Changing an antibody Fv against a DUF4258 domain-containing protein

The target, a DUF4258 domain-containing protein: MITIEQLKALNQLGNIAITEHARIRLYERNINVDDIINGIDTGEIIKQYEDDKPLPSCLILGFSVNSQYIHIVVSFDTDFIYLITAYFPDPDIWENDFKTRKGS

The starting antibody Fv: VH: QVELVQSGAEVKKPGESLKISCKGSGYNINYAKIGWVRQAPGKGLEWMGEILAYYNEIEYSPSFQGQVTISADKSISTAYLQWSSLKASDTAMYYCARSYPPDPYFDYWGQGTLVTVSS VL: DIALTQPASVSGSPGQSITISCTGTSSDPGGFRSVSWYQQHPGKAPKLMIYEVSKRPSGVSNRFSGSKSGNTASLTISGLQAEDEADYYCSSYEWFTGITVFGGGTKLTVL

The site combines helix residues H21, R25, E28 and R29, strand residues including K47, Y49, V73, I84 and Y87, and loops bearing D51 to P54, I93 and R101. Numbering runs sequentially along each chain, following no antibody scheme. Every structure and outcome here is predicted, and none rests on measurement. Each variant is made from the parent, the best design so far, and compared with it.

With light-chain F96L, the antibody is predicted to grip the target better. This CDR-L3 phenylalanine rests on target T19, whereas leucine only grazes T19 and H21. The lighter contact does not explain the gain. This variant becomes the parent.

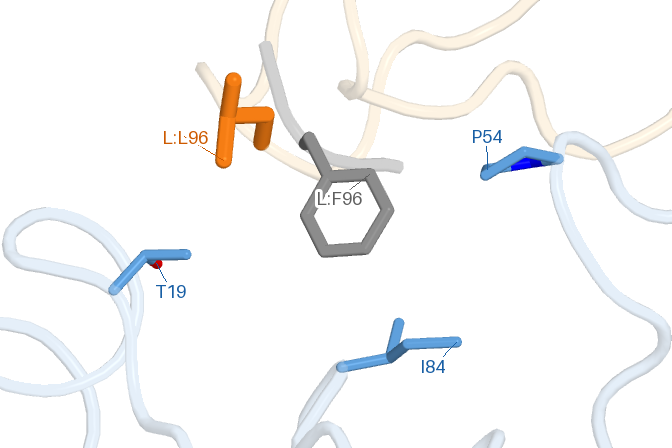
Light-chain F96L beside target T19, P54 and I84, with the old side chain gray, the new one orange and target residues blue. These views use one predicted model apiece and draw its polar contacts as dashes; a bond that most other predictions lack is treated as absent in the text.

The light-chain R33Y + L96F variant looks, in prediction, like a worse binder than the parent. In CDR-L1, tyrosine still lies against target D52 but cannot make arginine's salt bridge to it. The restored phenylalanine meets target T19 and I84 and has a backbone hydrogen bond with H21, apparently too little to compensate.

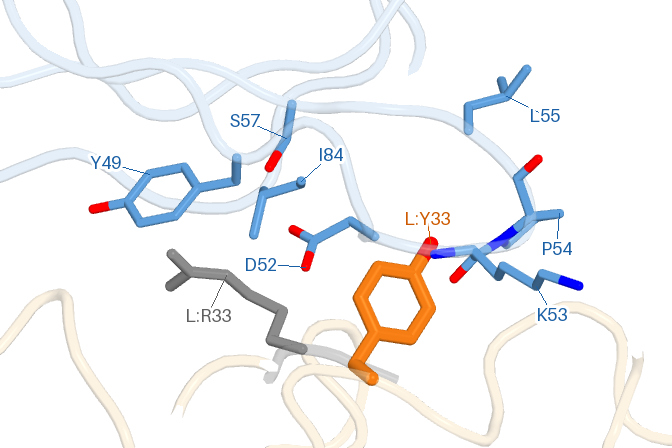
Light-chain R33Y near target Y49, D52 and K53.

For heavy-chain E59R, the computed verdict is a large loss. The CDR-H2 glutamate hydrogen-bonds to target H21, while the arginine cannot be placed reliably. A longer, positive side chain probably suits a helix bearing target R25 poorly.

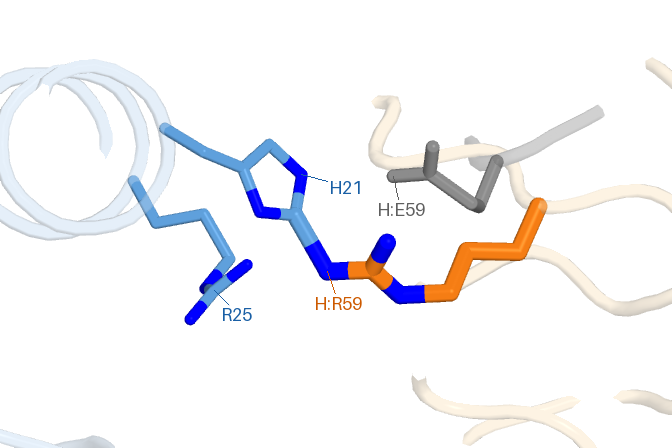
Heavy-chain E59R beside target H21 and R25.

With light-chain R33Y alone, the predicted hold on the target loosens sharply. The salt bridge to target D52 goes, as do the bridge from light-chain K68 to target D51 and the hydrogen bond from heavy-chain D103 to target Y49. The drop is steeper than with L96F alongside, so the best residue at light-chain 96 may depend on its neighbours.

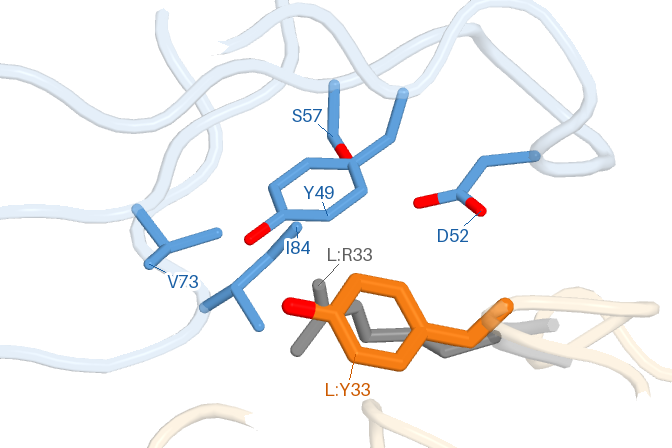
Light-chain R33Y among target Y49, D52 and I84.

Of the parent and the heavy-chain E57V + light-chain R33N variant, the better predicted binder is the parent, by far. Heavy-chain E57, in CDR-H2, pairs with target R29, and light-chain R33 with target D52. Neither neutral replacement has a dependable position. Losing both charge pairs is a plausible cause, though their shares cannot be separated.

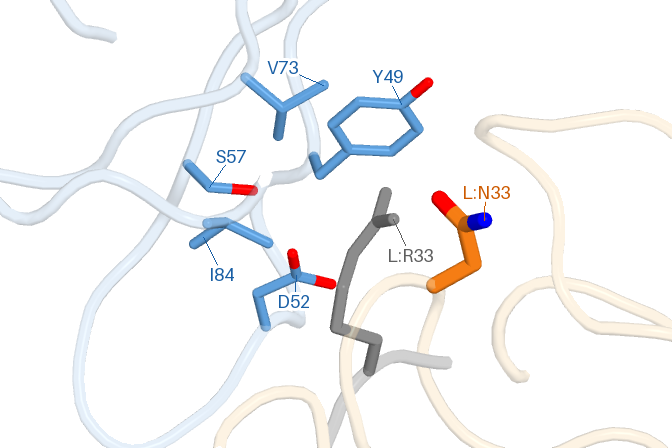
Light-chain R33N, laid onto the parent's pose, near target Y49, D52 and S57.

With heavy-chain Y55A, the antibody is expected to grip far worse. This CDR-H2 tyrosine leans on target R29 and hydrogen-bonds to the backbone of target F88. Alanine's placement is uncertain, but it has neither ring nor hydroxyl, which likely accounts for the loss.

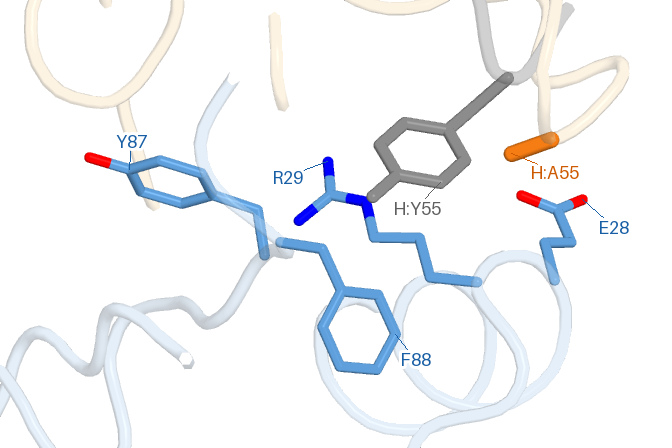
Heavy-chain Y55A beside target R29, Y87 and F88.

The light-chain R33Y + W95F variant looks like a worse binder than the parent when modelled. In CDR-L3, phenylalanine keeps tryptophan's contact with target I84. Light-chain L96 gains a backbone hydrogen bond with target T19, but salt bridges to target D51, D52 and R101 disappear, along with packing against I93. The loss is milder than for R33Y alone, suggesting that the smaller ring is tolerable in this setting.

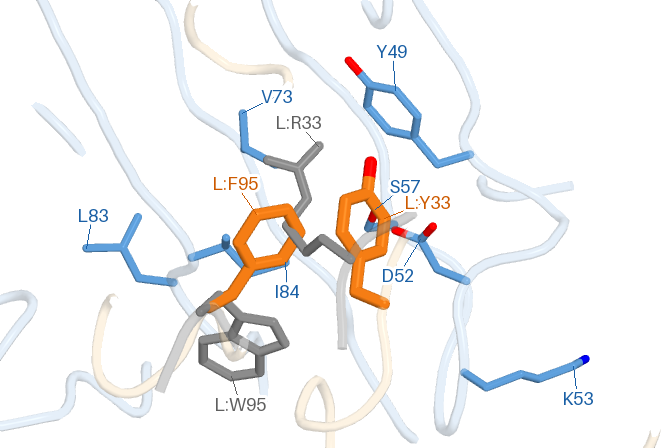
Light-chain R33Y + W95F near target D52, K53 and I84.

For light-chain W95V, the predicted verdict is a large loss. Tryptophan lies against target I84, and valine finds no clear placement. A short, branched side chain may be unable to cover the surface that an aromatic ring reaches.

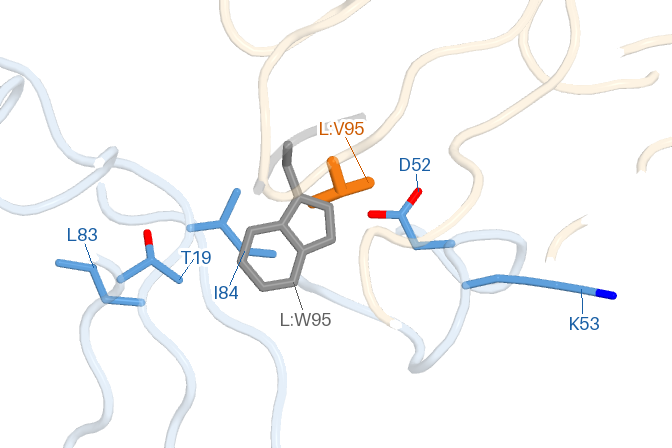
Light-chain W95V beside target K53, L83 and I84.

With light-chain P29I + R33Y, the modelled hold loosens greatly. The CDR-L1 proline has no lasting target contact, while the arginine pairs with target D52. Where their replacements sit is unclear. Proline may help shape the loop, but R33Y alone already brings a large loss, so little can be said about P29I.

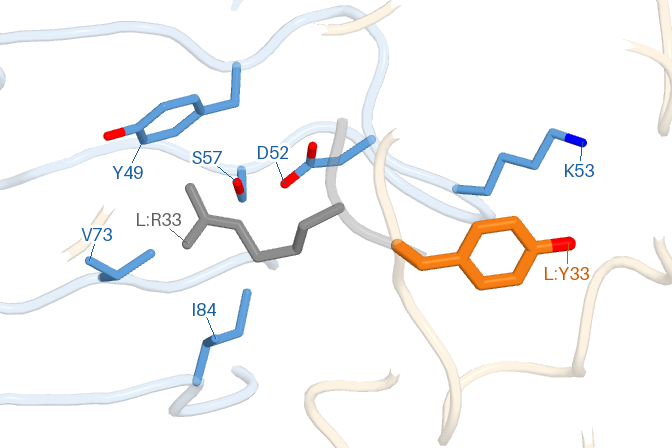
Light-chain R33Y with target Y49, D52 and K53.

Between the parent and light-chain R33Q + L96F, the better predicted binder is the parent. Glutamine touches target D52 without a salt bridge, and light-chain K68 loses its bridge to target D51. Phenylalanine returns to target T19 and heavy-chain Y31 reaches target D92, but this packing seems not to replace the charge pairs.

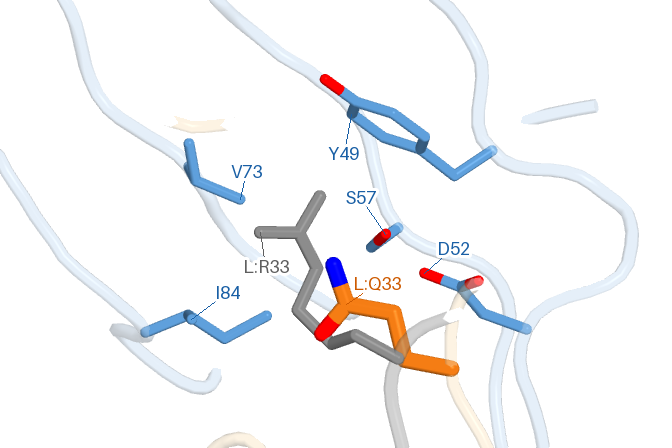
Light-chain R33Q near target Y49, D52 and S57.

With light-chain R33D + E52M, the computed grip is far worse. In the parent, the arginine pairs with target D52 and the CDR-L2 glutamate with target K47. Neither new residue is placed with confidence. Both salt bridges become chemically impossible, and the aspartate may also repel target D52.

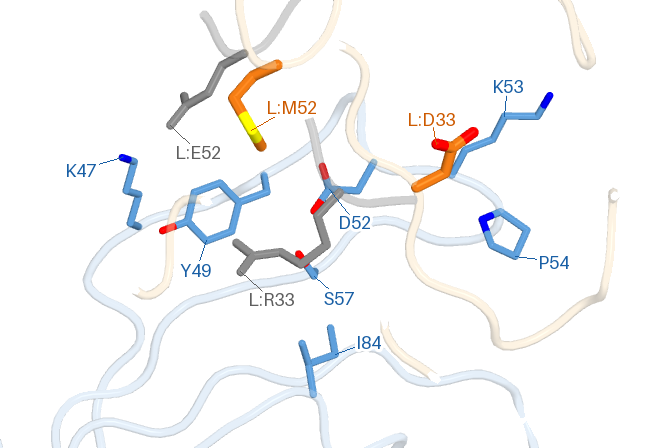
Light-chain R33D + E52M beside target K47, Y49 and D52.

The heavy-chain Y100P + light-chain W95V variant looks, in prediction, like a much worse binder than the parent. It removes a CDR-H3 ring resting on target I93 and R101 and the tryptophan on target I84, leaving both replacements poorly located. Because W95V is costly alone, the proline's own effect is unknown.

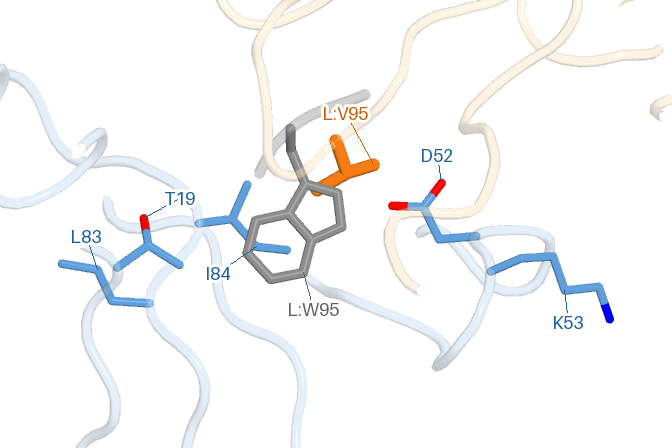
Light-chain W95V near target T19, K53 and I84.

For heavy-chain L52Y + Y100L, the computed verdict is a large gain. In CDR-H2, a leucine that only skims target R29 becomes a tyrosine packed against it. At heavy-chain 100, leucine gives up target I93 but stays against R101 and adds a backbone hydrogen bond there. Heavy-chain Y55 also meets target Y87. Aromatic rings pack well with arginine's flat charged group, which may contribute, but neither change is tested alone. Both pass into the new parent.

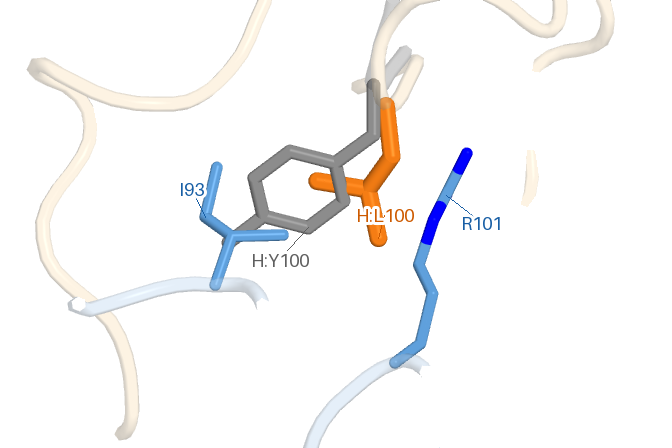
Heavy-chain Y100L beside target I93 and R101.

With light-chain S34G + T97N, the predicted hold tightens. The CDR-L1 serine has a backbone hydrogen bond with target D52, whereas glycine merely brushes D51 and D52. In CDR-L3, asparagine turns threonine's faint contact with target H21 into a backbone hydrogen bond, and heavy-chain P101 now rests on target Y87. The loops may sit more favorably, though the credit cannot be divided. This variant becomes the parent.

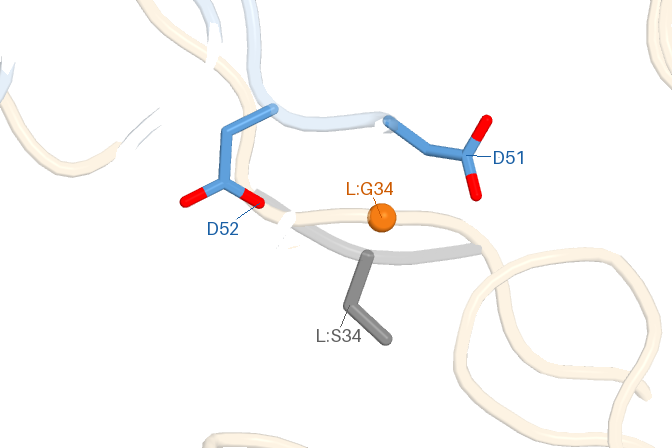
Light-chain S34G beside target D51 and D52.

Of the parent and the light-chain G34S + W95F variant, the parent is expected to bind better. Serine returns without its earlier hydrogen bond. Phenylalanine contacts target D52 and I84 but lacks the ring NH that probably lets tryptophan bond to the backbone of target K53. Heavy-chain E59 gains packing with target H21, while heavy-chain P101 loses it with target Y87. Either change could be responsible.

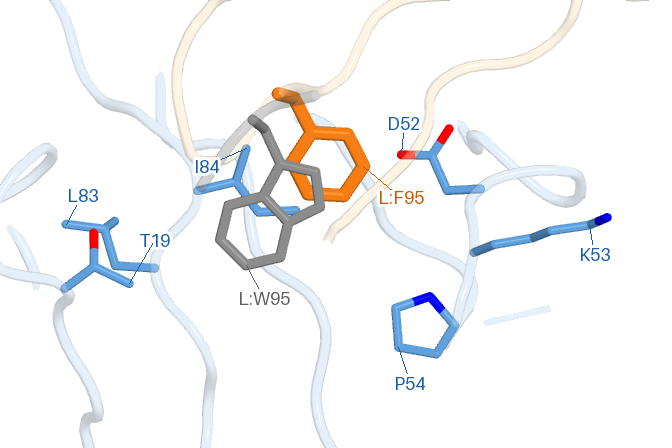
Light-chain W95F near target D52, K53 and I84.

With heavy-chain E57A + light-chain N97D, the antibody is predicted to grip far worse. The glutamate bridges to target R25 and R29, which alanine scarcely reaches. Aspartate loses asparagine's backbone hydrogen bond with target H21 and keeps no stable contact. Together these losses appear to outweigh any relief from removing a negative charge near target E28.

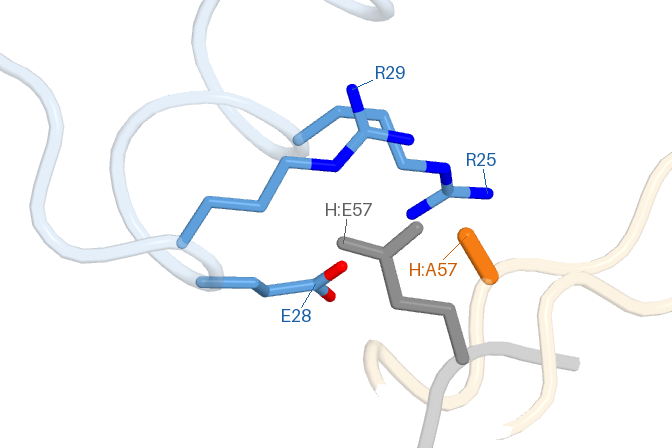
Heavy-chain E57A beside target R25, E28 and R29.

The heavy-chain P101I + P102G variant looks like a far worse binder than the parent when modelled. In CDR-H3, P101 rests on target Y87 and has backbone hydrogen bonds with Y87 and R101, while heavy-chain P102 nestles against target L59, V73 and Y87. The replacements have no reliable arrangement. The prolines probably supply both loop stiffness and a nonpolar surface for this patch.

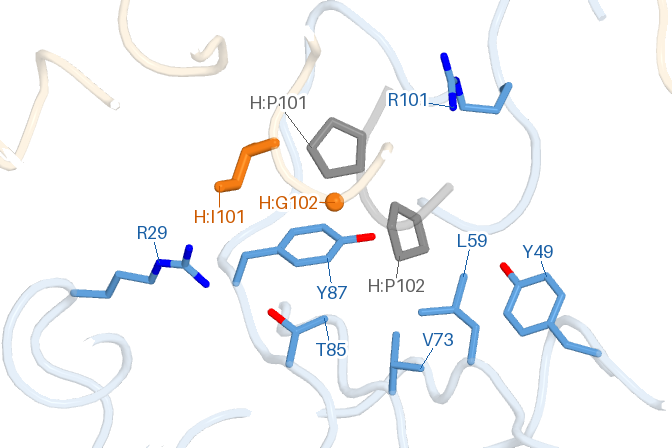
Heavy-chain P101I + P102G among target L59, V73, Y87 and R101.

For light-chain R33L, the predicted verdict is a large loss. Leucine touches target I84 and has a backbone hydrogen bond with D52, but no salt bridge. Heavy-chain P101 also loses its packing against target Y87, and light-chain W95 its bond to target K53. Nonpolar contact seems a poor substitute for positive charge here.

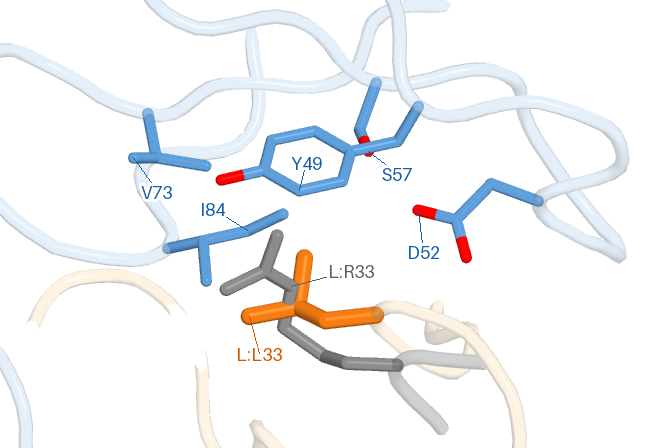
Light-chain R33L near target Y49, D52 and I84.

The best design overall carries heavy-chain L52Y + Y100L and light-chain S34G + F96L + T97N. It is predicted to bind far better than the start, and its interface is modelled with confidence.

Its sequence: VH: QVELVQSGAEVKKPGESLKISCKGSGYNINYAKIGWVRQAPGKGLEWMGEIYAYYNEIEYSPSFQGQVTISADKSISTAYLQWSSLKASDTAMYYCARSLPPDPYFDYWGQGTLVTVSS VL: DIALTQPASVSGSPGQSITISCTGTSSDPGGFRGVSWYQQHPGKAPKLMIYEVSKRPSGVSNRFSGSKSGNTASLTISGLQAEDEADYYCSSYEWLNGITVFGGGTKLTVL

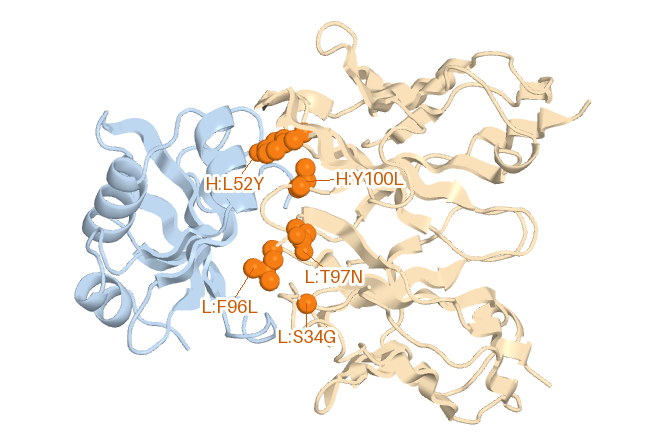
The final complex, with the target pale blue, the antibody pale orange and side chains that differ from the start as orange spheres.

The predictions favor a binder that answers this target's charges: arginine at light-chain 33 for target D52, and glutamates at heavy-chain 57 and 59 for target H21, R25 and R29. Light-chain E52 and heavy-chain D103 pair with target K47, though neither is tested alone. They also favor tyrosine at heavy-chain 55 against target R29, an aromatic ring at light-chain 95 against target I84, and the heavy-chain P101 and P102 pair over target L59, V73 and Y87. Heavy-chain Y52 with L100, and light-chain G34 with N97, are favored as pairs, and light-chain L96 with R33 in place.

By the same predictions, it is best to avoid neutralizing or reversing the paired charges, cutting heavy-chain Y55 or light-chain W95 down to a small side chain, and replacing the CDR-H3 proline pair.